Interviewer: The target is a carrier domain-containing protein from Nonomuraea sp. PA05.

Target sequence: MLVEKVGEACARRRGGGVTMHVGHGSSALVGSDRSTEDNTVDELHEIVTSLIEKTLGMGVGELDPDTELNAAGLTSLRMVELMTELEERLSIEFPDEMIEPGTFRSARSLTGAVRRLVP

Starting minibinder: SSERREFVIDLAEEMEEIIEENDFSPEDKEKAMRMLDELMDVLEKVEDDDEAFARSFSRIKRMLKDLLKKLKKALAKKEKLKKKKEEEEDNN

Predicted complex (target, then binder):
Amino acid sequence: MLVEKVGEACARRRGGGVTMHVGHGSSALVGSDRSTEDNTVDELHEIVTSLIEKTLGMGVGELDPDTELNAAGLTSLRMVELMTELEERLSIEFPDEMIEPGTFRSARSLTGAVRRLVP
Amino acid sequence: SSERREFVIDLAEEMEEIIEENDFSPEDKEKAMRMLDELMDVLEKVEDDDEAFARSFSRIKRMLKDLLKKLKKALAKKEKLKKKKEEEEDNN
């Protein structure tokens, strides 16, 4: 549909396949091998990862912290959408110099940037 | 710097497609297109000047975020009306 066409245009520039979305943000998907009782995992990383997965239409736990997000379908539009959601969710504001592809390279990169912005 | 400039240009093109491919209200479409035109004017003025681009980026960022917010609201309104129409069909 509309989002599909936008993603297709970005894929042409990246030369990668466009992520098709079914439009339902199912968060109950598998990714179960590390559901240990130890929830000392960085809470901020979990929030960032979850929003990326929602934006890309991925299942919970499918996103590796070092996966290159452009290869996973993070188009320029999705990147701004993700940034806006993070700013709203965490009550932060990305400074101008952070608005560039390197910041959104991976969940690890974005988490690091967000961590520097939260009080 | 050319990566950040290209990123912004790509984003503006994607937003233009969204505006043109959706049946937004004439008021919403006109406002969105005016905001996009202003953005494109800024980008054109700084096309080969990285320092000028950097000076203009704060305005660019604000305009992109405002336009995205407007587009998301317009898309959500259309999606809500679409779901309501489908639910009426199922109930009847």

Designer: Every structure and effect on binding here is a computed prediction, with no measurement behind it.

Interviewer: The first trial changes the binder's Leu75 to Val. The leucine, in helix 3, grazes the target's Leu2. What would you expect this to do to binding?

Designer: Probably nothing. The pose shifts and the shorter valine makes no steady contact, so that glancing touch likely contributes little. The starting design remains the current lead.

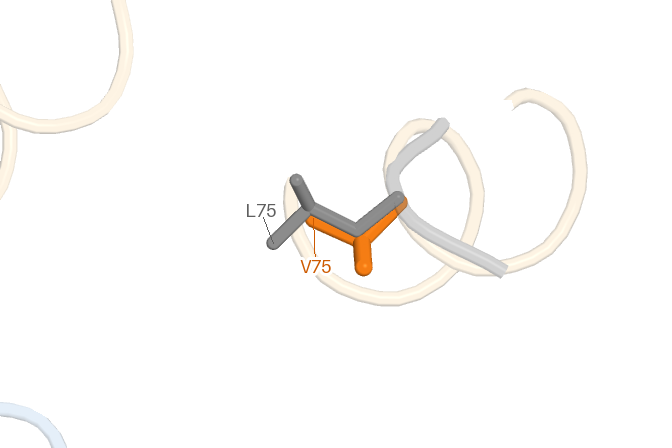
Leu75 to Val, with no target residue near enough to draw; in the close-ups, old side chains are gray, new ones orange and target residues blue. Here and below, any dashes link polar atoms that lie close in one sampled model; some don't hold up in repeat predictions, and the text doesn't count them.

Interviewer: Next come Asp10 to Glu, Phe57 to Val and Lys61 to Gln. On the target, Asp10 brushes Ser76 and Phe57 rests against Asp96 and Ile99. Lys61 hydrogen-bonds to the Phe94 backbone, forms a salt bridge with Asp96 and touches Ile99. Is affinity lost or gained?

Designer: Neither, as predicted, so none is kept. The binder sits differently, with Glu10 and Val57 out of steady contact and Gln61 against the target's Asp96. The contacts don't explain why these losses cost so little.

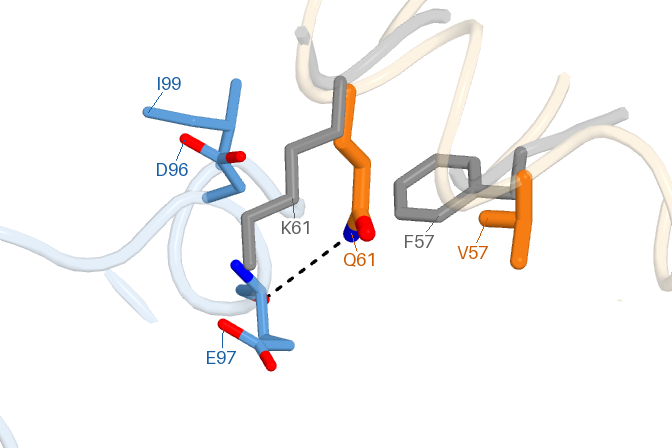
Lys61 to Gln and Phe57 to Val, with the target's Asp96, Glu97 and Ile99.

Interviewer: Now Phe7 to Leu, Met15 to Val and Lys61 to His. In helix 1, Phe7 covers the target's Ser76, Met79, Val80 and Ile99, and Met15 touches its Leu77. Lys61 reaches Phe94, Asp96 and Ile99. Do these reduce affinity?

Designer: Yes, predicted affinity decreases, and all are dropped. No reliable pose emerges. Smaller side chains may cover the hydrophobic surface less well, and histidine is usually uncharged, but no single substitution can be blamed.

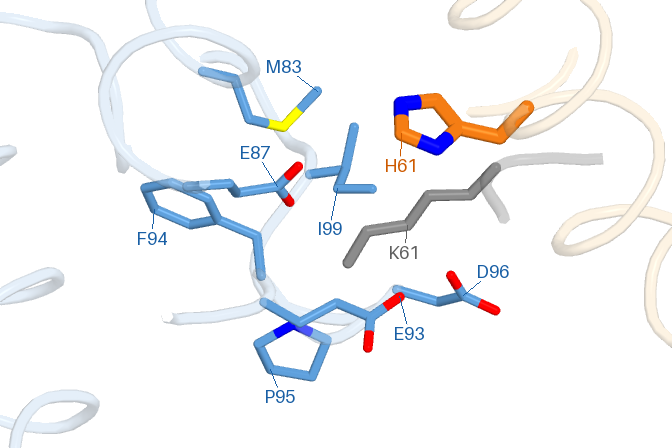
Lys61 to His, with target residues including Glu87, Phe94, Asp96 and Ile99.

Interviewer: Lys72, in helix 3, lies against the target's Glu81 and forms a salt bridge with Glu85. Does Lys72 to Val weaken or strengthen the association?

Designer: It is predicted to weaken it, so lysine stays. The variant's placement is uncertain, but a short, neutral valine cannot pair with glutamate, which suggests this acidic patch suits a long, positive side chain.

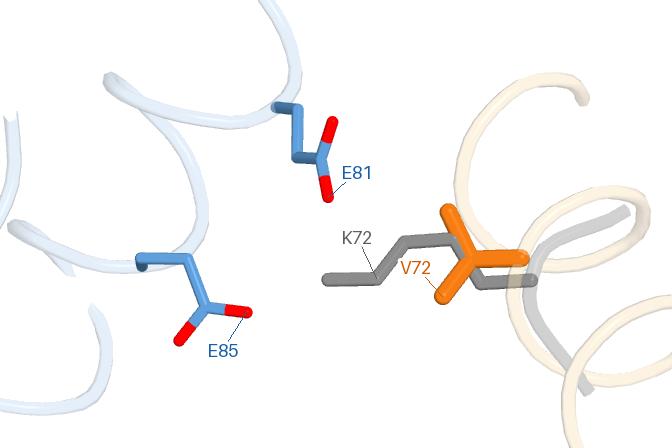
Lys72 to Val, overlaid on the earlier pose beside the target's Glu81 and Glu85.

Interviewer: Take Asp10 to Gln alone, where the aspartate only skims the target's Ser76. Will it bind worse?

Designer: No, about equally in the prediction, and it isn't kept. The pose is too uncertain to assign contacts, though the result fits a marginal role for the aspartate.

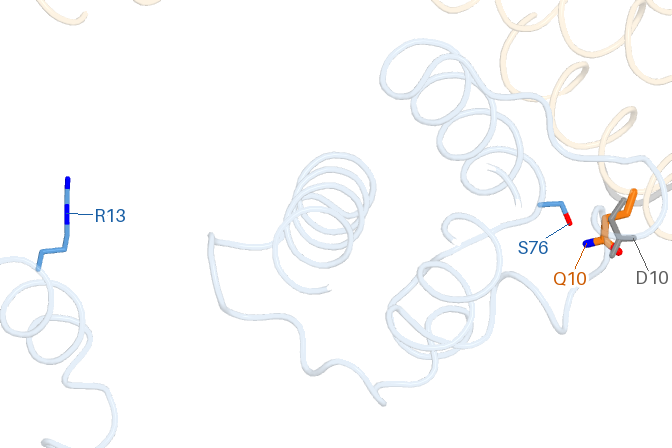
Asp10 to Gln, with the target's Arg13 and Ser76.

Interviewer: Glu3, at the start of the binder's helix 1, has no steady target contact. Should Glu3 to Phe go into affinity maturation?

Designer: Yes, it gives a large predicted boost and becomes the current lead. Phe3 settles against the target's Ile99, Glu100 and Pro101. The pose shifts, and the binder's Met15 and Ile18 leave the target's Leu77. The ring probably buries nonpolar surface that glutamate left unused, and removing a negative charge near Glu100 may also help.

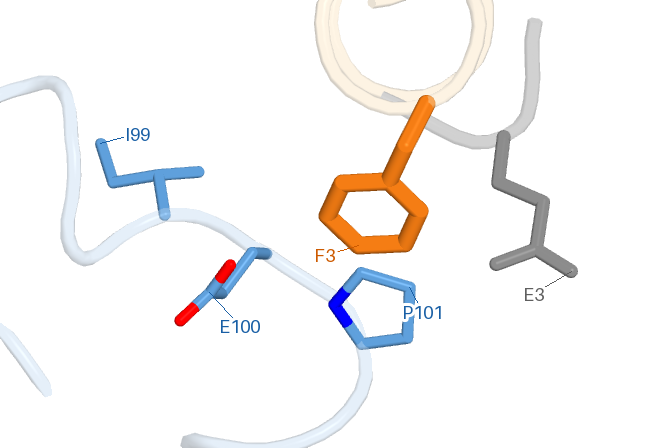
Glu3 to Phe, with the target's Ile99, Glu100 and Pro101.

Interviewer: Glu89, near the end of helix 3, makes no lasting contact with the target. What do you expect from Glu89 to Pro?

Designer: Probably no change in binding, so it is left out. Proline makes no contact either. It tends to break helices, but this near the terminus any fraying likely spares the interface.

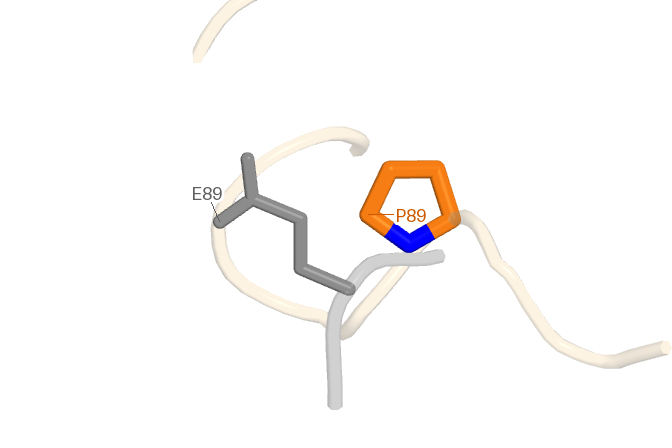
Glu89 to Pro, with no target residue close enough to show.

Interviewer: In the current lead, Lys61 of helix 3 bonds to the target's Phe94 backbone and pairs with Asp96. Does Lys61 to Arg lose or gain affinity?

Designer: It gains predicted affinity and is carried forward. In a shifted pose, arginine keeps those interactions and also leans on the target's Ile99. Its broad, flat guanidinium group may serve the backbone and the acid together while leaving the side chain better placed to pack.

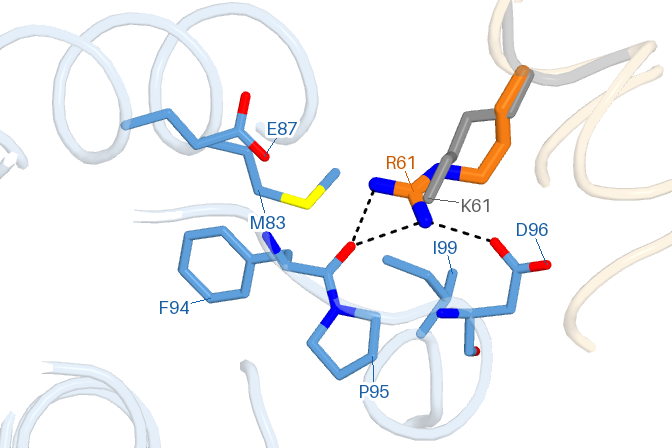
Lys61 to Arg, with target residues including Glu87, Phe94, Asp96 and Ile99.

Interviewer: Glu16, in helix 1, just reaches the target's Leu2. Does Glu16 to Lys reduce affinity?

Designer: No, modelled affinity is steady, and the current lead stands. The pose shifts and lysine finds no regular partner, so the charge here seems to matter little.

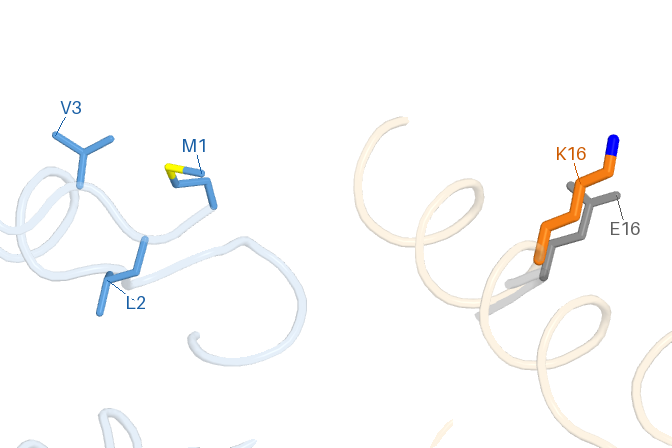
Glu16 to Lys, with the target's Met1, Leu2 and Val3.

Interviewer: The binder's Phe3 lies on the target's Ile99, Glu100 and Pro101. Does Phe3 to Leu weaken or strengthen the association?

Designer: It weakens it greatly in the prediction, so phenylalanine stays. There is no dependable pose to inspect. Since both leucine and glutamate fare far worse, being hydrophobic or uncharged seems insufficient. The ring's size and flat face probably matter, and aromatic rings often stack well on proline.

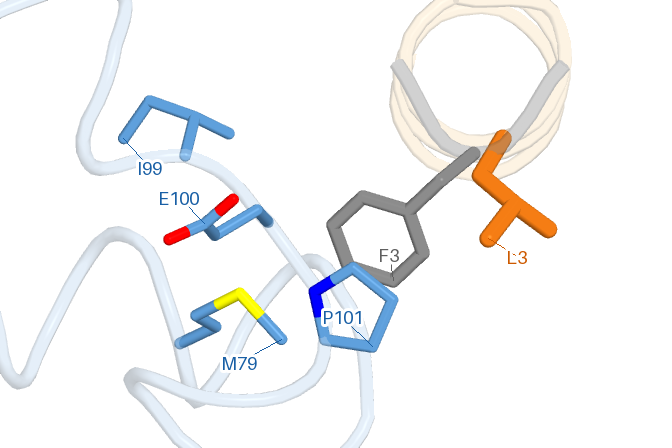
Phe3 to Leu, overlaid on the earlier pose with the target's Met79, Ile99, Glu100 and Pro101.

Interviewer: Glu14, in helix 1, hydrogen-bonds to the backbone of the target's Leu77. Will the Glu14 to Gln variant bind worse?

Designer: No, it is expected to bind about equally, and isn't adopted. As the pose shifts, glutamine only brushes the target's Thr75, Ser76 and Leu77, while the binder's Asp10 gains a hydrogen bond to Ser76. That may offset the lost bond.

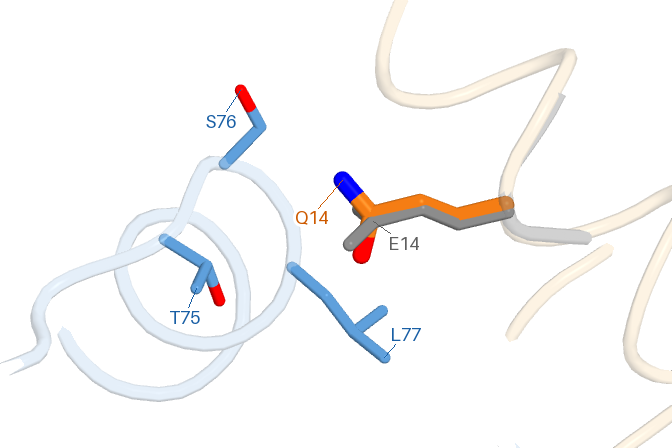
Glu14 to Gln, with the target's Thr75, Ser76 and Leu77.

Interviewer: The binder's Arg61 engages the target's Phe94 backbone, Asp96 and Ile99. Should Arg61 to His go into maturation?

Designer: No, it is predicted to undermine binding. The pose shifts, and histidine keeps the Ile99 contact but loses the hydrogen bond and salt bridge. It is probably too short and too seldom charged to replace arginine. Charge may not be the whole story, since glutamine was tolerated earlier, alongside other substitutions and in a different pose.

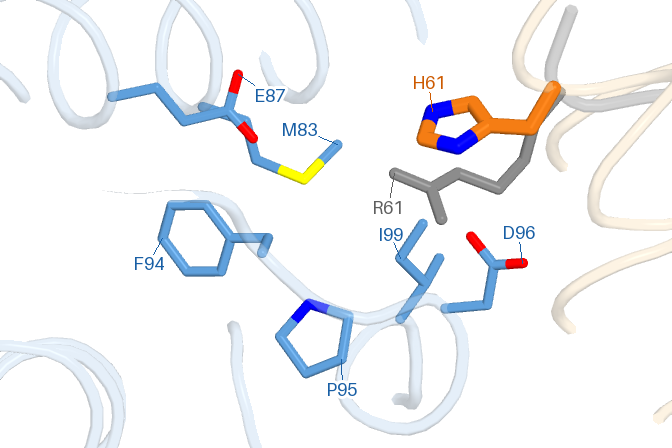
Arg61 to His, with target residues including Phe94, Asp96 and Ile99.

Interviewer: The next trial combines Arg4 to Tyr, Phe7 to Trp and Leu43 to Tyr. Arg4 hydrogen-bonds to the target's backbone at Asp96, Glu97 and Ile99. Phe7 covers Ser76, Met79, Val80 and Ile99, while Leu43, in helix 2, has no steady contact. What should happen to binding?

Designer: It probably weakens sharply, so the set is discarded. Tyr4 touches Ile99 and keeps only that backbone bond, Trp7 additionally reaches Met83, and Tyr43 stays off the target. In the shifted pose the binder's Leu68 gains the target's Glu81, but Phe3 loses Ile99. The bulkier rings may crowd Phe3, though the substitutions' effects can't be separated.

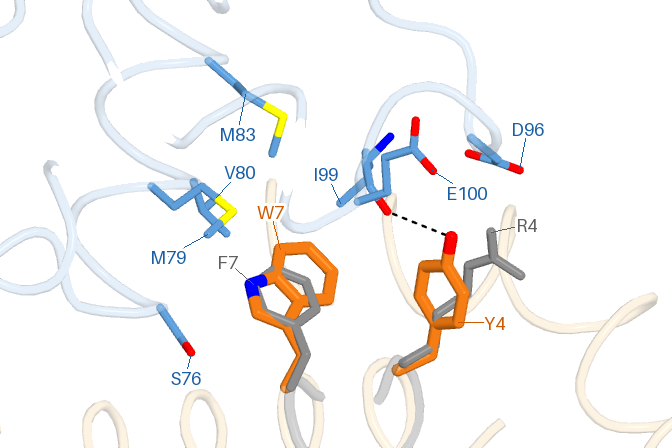
Phe7 to Trp and Arg4 to Tyr, with target residues including Met79, Val80, Met83, Asp96 and Ile99.

Interviewer: Leu68, in helix 3, sits against the target's Leu77 and Val80. Does Leu68 to Tyr lose or gain affinity?

Designer: It gains, by prediction, and joins the current lead. With a shift in pose, tyrosine keeps those contacts and extends to Glu81 and Thr84. A ring tipped with a hydroxyl plausibly suits this stretch of target helix, where nonpolar surface gives way to polar.

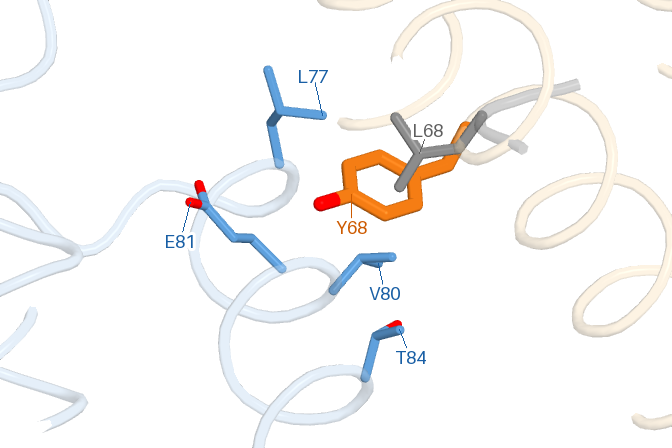
Leu68 to Tyr, with the target's Leu77, Val80, Glu81 and Thr84.

Interviewer: Arg59, also in helix 3, has no regular target partner. Does Arg59 to Glu reduce affinity?

Designer: No, computed affinity holds steady, and arginine stays. The pose shifts, but glutamate finds no partner either, so the charge reversal is probably too far from the target to count.

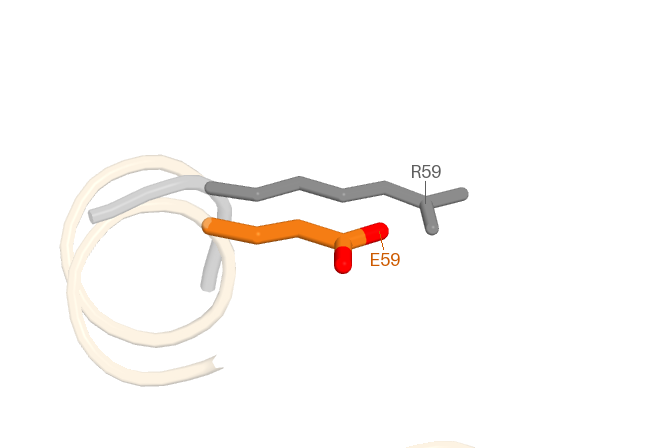
Arg59 to Glu, with no target residue near enough to draw.

Interviewer: Asn92 ends the binder chain, without steady target contact. Does Asn92 to Gln weaken or strengthen the association?

Designer: Neither, in the prediction, so it isn't kept. The pose moves, but glutamine is a similar amide and likewise stays clear of the interface.

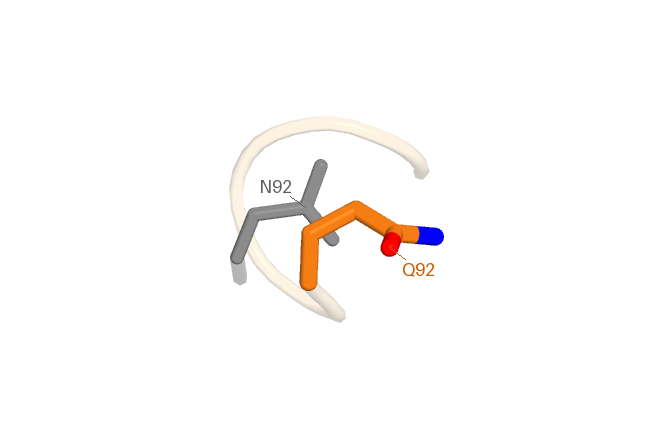
Asn92 to Gln, with no target residue in range.

Interviewer: Glu17, in helix 1, lies against the target's Arg13 and forms a salt bridge with it. Will Glu17 to Arg bind worse?

Designer: No, predicted binding is about equal, and the current lead stands. Arg17 has no steady contact, and the shifted pose also loses the bond from the binder's Glu14 to the target's Leu77 backbone. The contacts don't explain this tolerance.

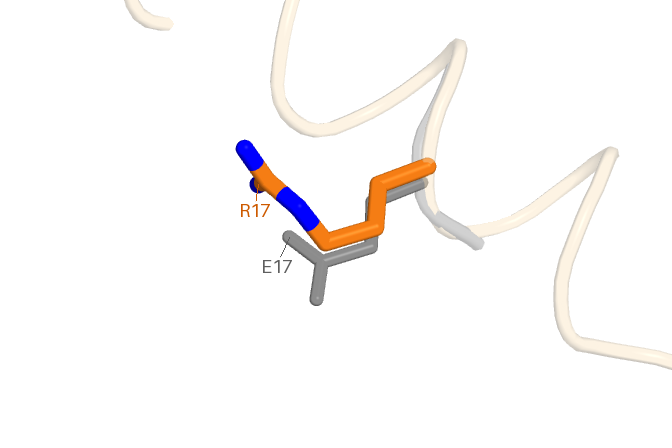
Glu17 to Arg, with no target residue close enough to show.

Interviewer: Consider Arg4 to Gln, Leu11 to Thr and Ile19 to Val, all in helix 1. Arg4 now bonds to the target's backbone at Asp96 and Ile99, Leu11 rests on Ser76, Leu77 and Val80, and Ile19 has no steady contact. Should these go into maturation?

Designer: Yes, together they boost predicted binding and are carried forward. Gln4 keeps the backbone bonds and nestles against Ile99. Thr11 hydrogen-bonds to the Ser76 backbone while still touching Leu77 and Val80, and Val19 stays off the target. As the pose shifts, the binder's Phe7 reaches Met83, Ser58 bonds to Asp96 and Arg61 pairs with Glu87, while Tyr68 leaves Leu77. Smaller side chains may let the helices seat more closely, but no substitution can be credited alone.

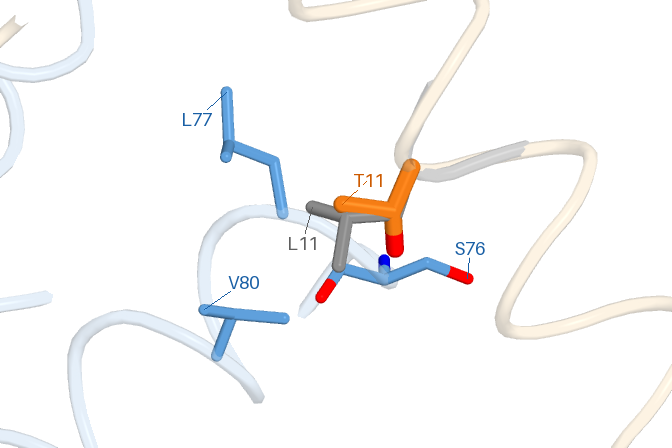
Leu11 to Thr, with the target's Ser76, Leu77 and Val80.

Interviewer: Which design is best overall?

Designer: That last one, predicted to bind far better than the start, with a confidently modelled interface. It carries Glu3 to Phe, Arg4 to Gln, Leu11 to Thr, Ile19 to Val, Lys61 to Arg and Leu68 to Tyr.

Its sequence is: SSFQREFVIDTAEEMEEIVEENDFSPEDKEKAMRMLDELMDVLEKVEDDDEAFARSFSRIRRMLKDLYKKLKKALAKKEKLKKKKEEEEDNN

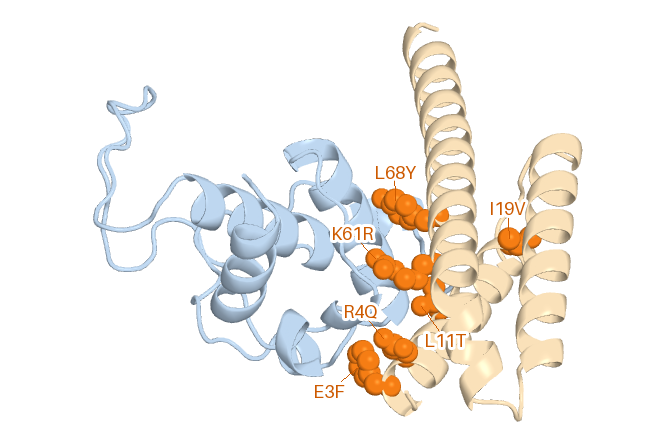
The final complex, with the target pale blue, the binder pale orange and side chains that differ from the start as orange spheres.

Interviewer: What does this target want from a binder?

Designer: The predictions favor aromatic rings on its hydrophobic surface, bordered by hydrogen bonds and positive charges. On binder helix 1, that means Phe3 against the target's Ile99 and Pro101, and Phe7 over Met79, Val80 and Met83. Gln4 and Thr11 bond to exposed target backbone, though their support comes only from a combined trial.

On helix 3, they favor Tyr68 spanning the target's Val80 to Glu85, and Arg61 reaching its Phe94 backbone, Glu87 and Asp96. The binder's Lys65, Lys69 and Lys72 pair with the target's Glu87, Glu88 and Glu85 respectively, although only Lys72 was varied.

The predictions argue against leucine or glutamate at binder position 3, histidine at 61 and valine at 72. Replacing Phe7 with either a smaller or a larger residue also deserves caution, though both came with other substitutions. The changes tried at binder positions 16, 17, 59, 75, 89 and 92 offer little predicted benefit.